# Mutations in a minibinder against an Acinetobacter tetratricopeptide repeat protein

The site on this Acinetobacter tetratricopeptide repeat protein poses a problem of mixed chemistry. Its helices display aromatic and aliphatic side chains among amides, acids and bases, so a binder must cover nonpolar surface without stranding polar groups away from water. The starting design is a 91-residue helical minibinder.

Target sequence, possibly a single domain of the protein: MNLKEAKEIFEQAIEANRNDNIDKAIELFSQIGKTSNEMKEIYAKAQLNLGNLLSDLKRFSEAEQAYKNVLRADRVESYASAQFNLG

Starting binder sequence: MSEEEKEEIKEKYEHLIEIAELAYEANEVFLDKMSGKKGDDEYKELKKELKKLKKELKKGKKKEASEEAIDEIEDILRKFMDLFRDVIMDH

All structures and binding changes described here are computed predictions, not experimental observations. Mutations are always in the binder, and each mutant is made from and compared with the template, the best design up to that point.

## L16R, E21M, K58I and I88E

In the starting binder, L16 packs against target F60 and I88 against target L48. E21 grazes target F84, and binder K58 has no steady partner. Should the binder carry all four mutations, its predicted affinity falls sharply.

No reliable bound structure emerges. Placing charges at two nonpolar contacts is a plausible cause, although the mutations cannot be separated.

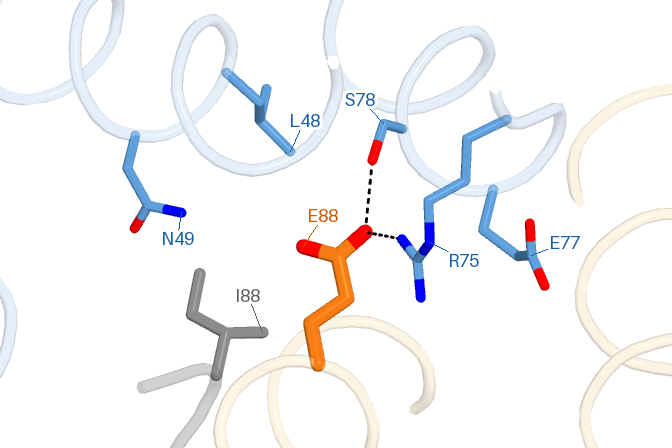
I88E near target L48, N49, R75, E77 and S78, with the old side chain in gray, the new one in orange and target residues in blue. In every panel, a dashed line is a polar contact in that particular model; the text goes by what most predictions agree on, which may be fewer bonds.

## A26L

Binder A26, in helix 1, rests its methyl group against target Y67 and V70. With leucine here, the binder is predicted to hold the target far more loosely.

The complex can no longer be modelled with confidence. The helix probably lies too close to the target to admit a larger side chain.

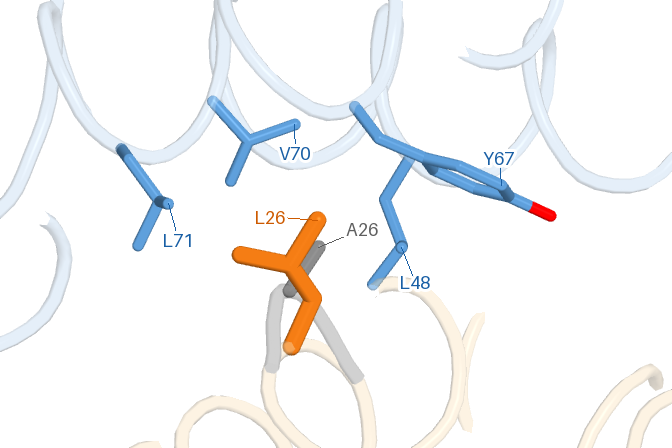
A26L with target L48, Y67, V70 and L71.

## N27H, L57M, K58L and L77I

Binder N27 touches target L48 and hydrogen-bonds to target N52, while L77, in helix 3, lies against target S55 and F60. Binder L57 and K58, in helix 2, make no lasting contact. The prediction for this set is enhanced binding, and the mutant becomes the template.

H27 retains the partners of asparagine, I77 keeps only F60, and M57 and L58 stay out of the interface. Some contacts elsewhere lapse, including the salt bridge from binder K33 to target D74. The contacts do not explain the gain, and no single mutation can be credited.

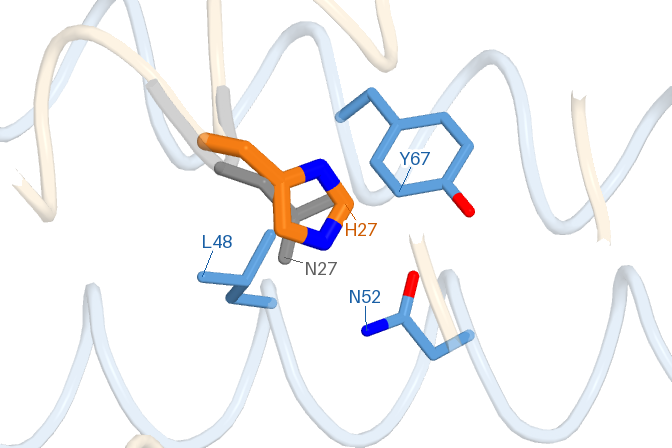
N27H with target L48, N52 and Y67.

## M81G

Binder M81, in helix 3, packs against target N52 and D56. If it is replaced by glycine, predicted affinity rises, and this mutation is also carried into the template.

G81 only brushes N52, while binder R78 gains contact with target S55 and binder D82 comes near the like-charged target D56. Methionine may be a poor match for this polar patch, and its removal may let the helix settle closer.

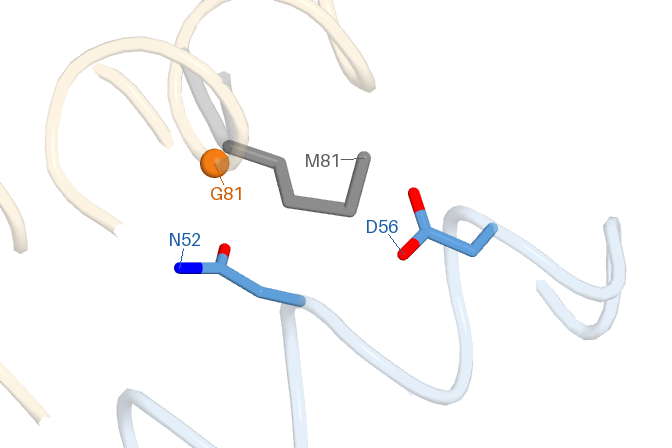
M81G with target N52 and D56.

## I19V, E25V, E74D and G81S

Binder I19 spans target F60, E64 and Y67, and E25 touches target L71. Binder E74 lies against F60 and forms a salt bridge with target K58, while G81 sits lightly by target N52. The mutant is modelled as binding more loosely than the template.

V19 loses E64, and the shorter aspartate at binder position 74 keeps its salt bridge but loses F60. V25 adds target L86, and S81 packs on N52 and hydrogen-bonds to target D56. These additions apparently fail to offset the reduced packing, though the individual effects are unresolved.

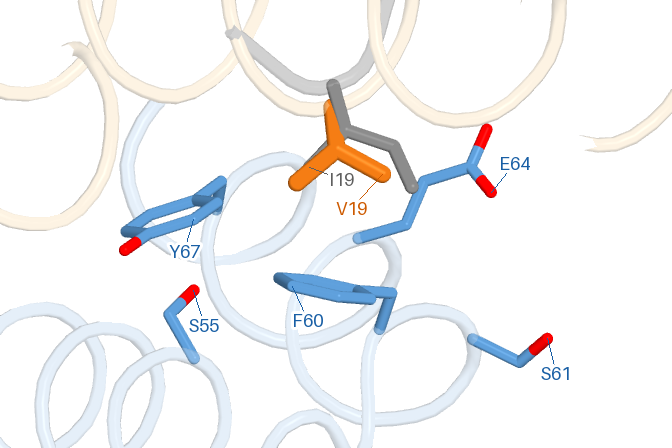
I19V with target S55, F60, S61, E64 and Y67.

## L16I, A23L, E74M and I88V

Binder L16 and E74 both touch target F60, with E74 also pairing with target K58, and A23 meets target Y67. In the current template, I88 packs on target L48 and N49 and makes a backbone hydrogen bond to N49. The computed effect of the four mutations is a large reduction in binding.

Each new side chain keeps the old neighbours, but the salt bridge and the backbone hydrogen bond disappear. Their loss, or crowding by L23, could be responsible.

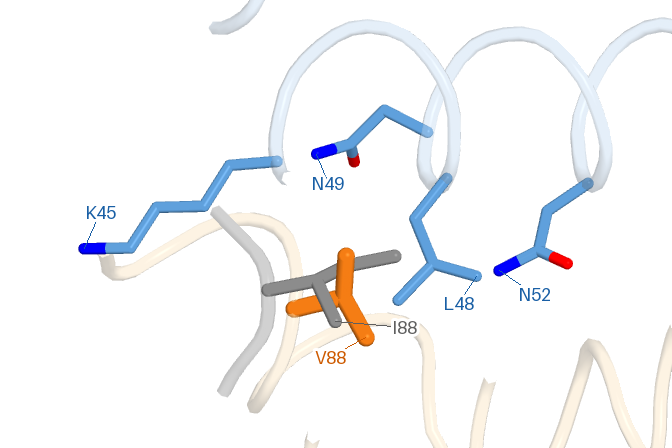
I88V with target K45, L48, N49 and N52.

## I88N

Here the only change is to binder I88, which lies against target L48 and N49 near the end of helix 3. Should asparagine take its place, expected affinity drops steeply.

No dependable binding arrangement is found. Asparagine is not much smaller than isoleucine but is polar, which suggests that target L48 needs a hydrocarbon partner.

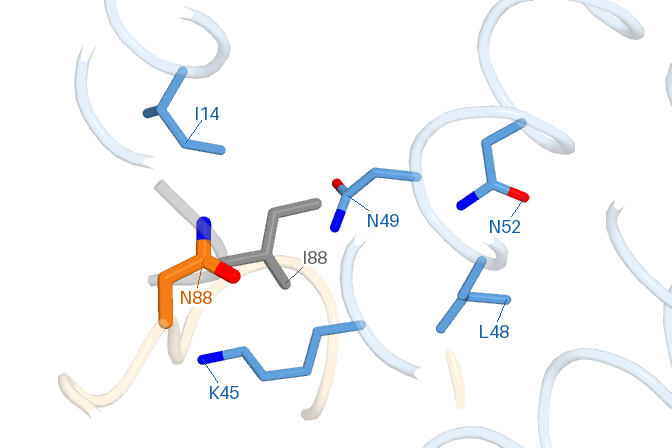
I88N with target I14, K45, L48, N49 and N52.

## A26D, F30V, I77V and D90S

Binder A26 contacts target Y67 and V70, F30 covers target K45 and L48, I77 meets target F60, and D90 skims K45. This combination is predicted to bind much more weakly.

Its placement on the target is uncertain. A carboxylate at the close nonpolar contact of position 26 is a likely liability, and the valines offer less surface for packing, but neither effect is isolated.

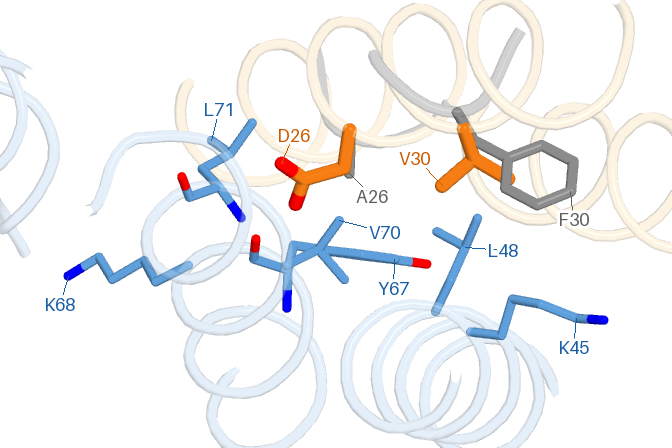
A26D and F30V, with the mutant laid onto the template's pose, beside target K45, L48, Y67, K68, V70 and L71.

## A23G, A26G, E74I and R78G

Binder A23 and A26 both rest on target Y67, and A26 also on V70. Binder E74 pairs with target K58 and touches F60, while R78 lies along target S55 and D56, close to the positive charge of that lysine. The prediction is reduced binding.

All three glycines make only glancing contact, and I74 retains F60 without the salt bridge. Lost packing and the low helix propensity of glycine may both contribute, so the benefit at position 81 need not extend to other sites.

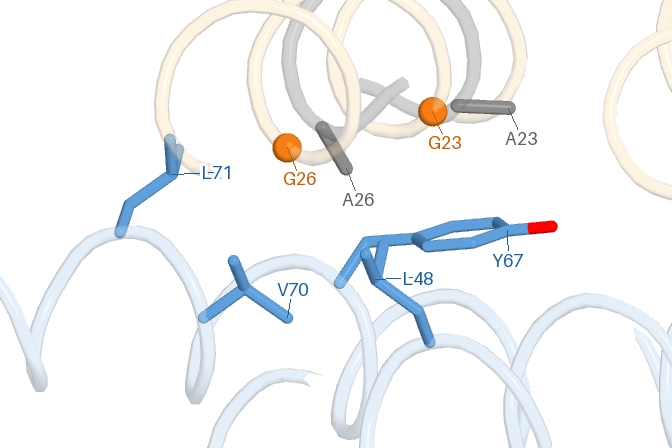
A26G and A23G with target L48, Y67, V70 and L71.

## A23S

Binder A23 presents a methyl group to the ring of target Y67. If serine replaces it, predicted affinity holds about steady, and the template is retained.

S23 still meets Y67, apparently small enough to fit despite its hydroxyl. Binder R78 loses its packing on target S55 and D56 without evident cost.

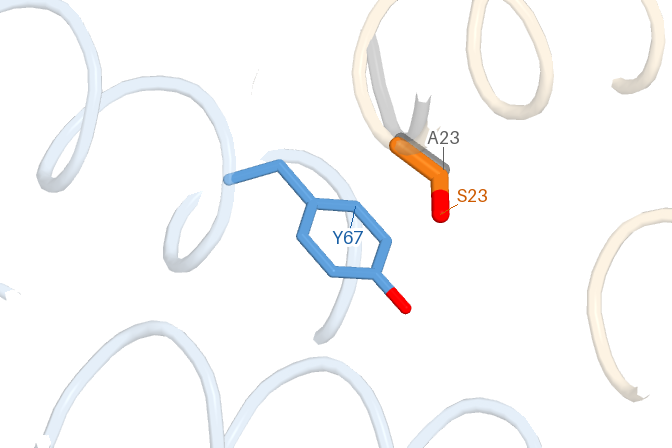
A23S with target Y67.

## M89E

Binder M89, near the end of helix 3, touches target I14 and R18. The glutamate mutant is expected to bind much like the template and is not carried forward.

E89 keeps I14 and forms a salt bridge with R18, but binder I88 loses both its packing and its hydrogen bond with target N49. The gain and the loss may cancel.

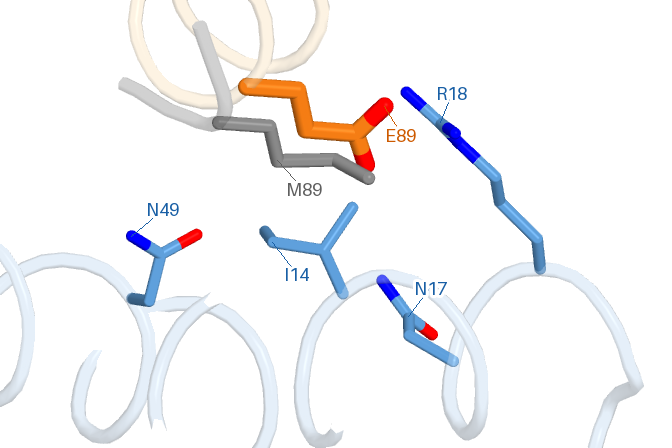
M89E with target I14, N17, R18 and N49.

## I88L

Binder I88 contacts target L48 and N49 with its side chain and bonds to N49 through its backbone. For its isomer leucine, the computed result is essentially no change in binding, so isoleucine stays.

L88 preserves the L48 contact and the hydrogen bond but no longer packs on N49, and binder M89 gains target N17. Set beside I88N, this suggests that nonpolar character matters more than exact branching.

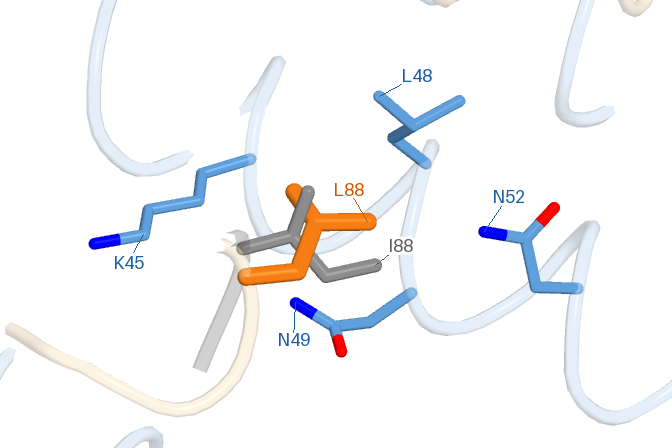
I88L with target K45, L48, N49 and N52.

## F30S, K33Q, I77L and I88P

Binder F30 and I88 share target L48, with F30 also touching K45 and I88 also N49. K33 forms a salt bridge with target D74 in this template, and I77 meets target F60. Should all four be mutated, predicted affinity falls.

The binder shifts on the target. S30 barely reaches its former partners, P88 has no steady contact, Q33 moves to target E41, and L77 stays on F60. Binder F84 now touches L48, perhaps compensating in part for the side chains withdrawn from it.

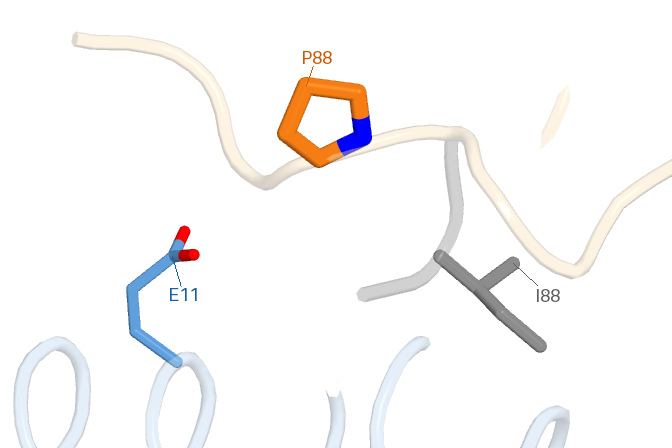
I88P near target E11, with the template binder laid onto the mutant's pose.

## R78K

Binder R78 runs along target S55 and D56, near target K58. With lysine here, modelled binding is about as tight as before, and the template stands.

K78 keeps the positive charge but only grazes D56. As with A23S, the arginine's packing seems dispensable.

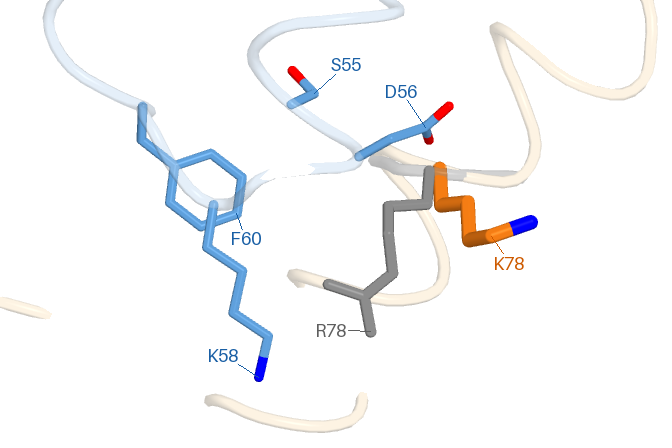
R78K with target S55, D56, K58 and F60.

## L16E

Binder L16, in helix 1, packs against the ring of target F60. The prediction for glutamate is greatly reduced binding.

E16 hardly touches F60, and binder H15 and R78 lose packing as well. A carboxylate is costly to remove from water, so it probably cannot take over the leucine's role beside the ring.

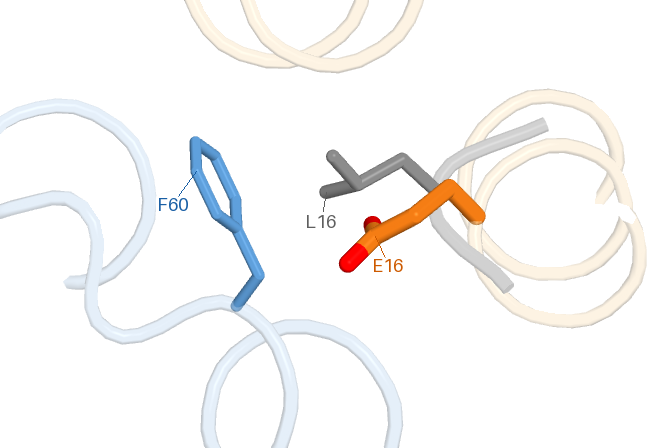
L16E with target F60.

## H27K, G81R, M89L and H91N

Binder H27 contacts target L48 and N52, and G81 brushes N52. M89 meets target I14 and R18, and the terminal H91 grazes target K45. If the binder takes these mutations, its expected affinity declines sharply.

K27 keeps the hydrogen bond to N52 but leaves L48, L89 makes only faint contacts, and N91 packs on K45. R81 packs on N52 and forms a salt bridge with target D56. Renewed bulk at position 81 and weaker nonpolar packing are both possible causes.

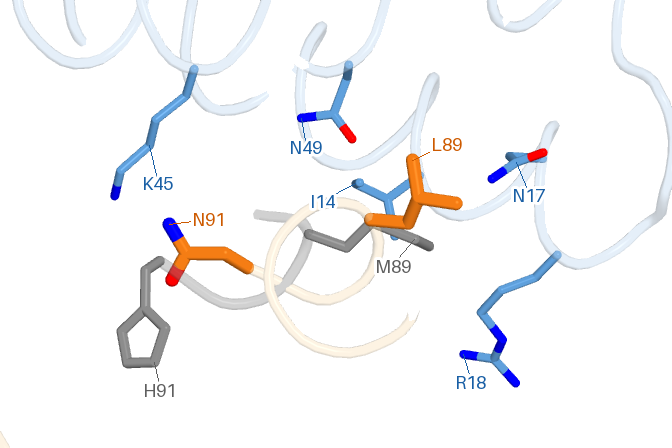
M89L and H91N with target I14, N17, R18, K45 and N49.

## E8K, E25L, G81K and I88D

Binder E8 has no steady partner, E25 touches target L71, G81 lies by target N52, and I88 contacts target L48 and N49. This mutant is predicted to bind far less tightly.

The binder moves, and D88 leaves both partners, merely grazing target K45. K8 remains unengaged, L25 keeps L71, and K81 forms a salt bridge with target D56. Given the result for I88N, the aspartate is the leading suspect, although bulk at position 81 may contribute.

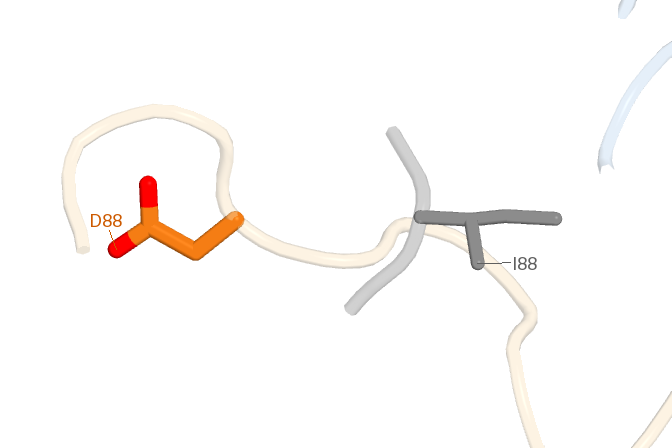
I88D, with the template binder laid onto the mutant's pose and no target residue close enough to be drawn.

## The final design and what the target favors

The best design carries N27H, L57M, K58L, L77I and M81G. Its interface is modelled with confidence, and it is predicted to bind far better than the starting design.

Final binder sequence: MSEEEKEEIKEKYEHLIEIAELAYEAHEVFLDKMSGKKGDDEYKELKKELKKLKKEMLKGKKKEASEEAIDEIEDIIRKFGDLFRDVIMDH

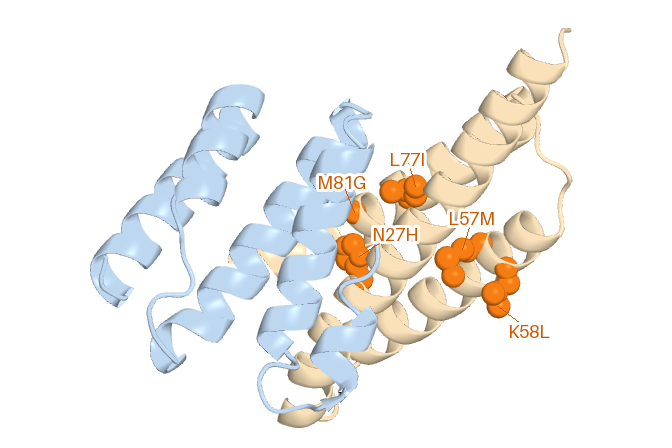
The final complex, with the target in pale blue, the binder in pale orange and side chains that differ from the start as orange spheres.

The predictions favor a binder whose helices 1 and 3 cover the target's nonpolar side chains. The clearest preferences are leucine over glutamate at binder position 16, against target F60, and isoleucine or leucine at position 88, against target L48. Alanine suits position 26, close to target Y67 and V70, and alanine or serine suits position 23. Binder I19, H27, F30, E74 and I77 complete the packing and supply a hydrogen bond to target N52 and a salt bridge to target K58, though their mutations are tested only in combination.

Opposite target N52 and D56, the predictions prefer glycine to methionine at binder position 81. Position 78 accepts arginine or lysine, and position 89 methionine or glutamate. The changes to avoid are charge at position 16, a polar side chain at 88, and bulk at 26 and probably 81. New salt bridges are no assurance of progress, since none of those formed by a mutated residue here comes with better predicted binding.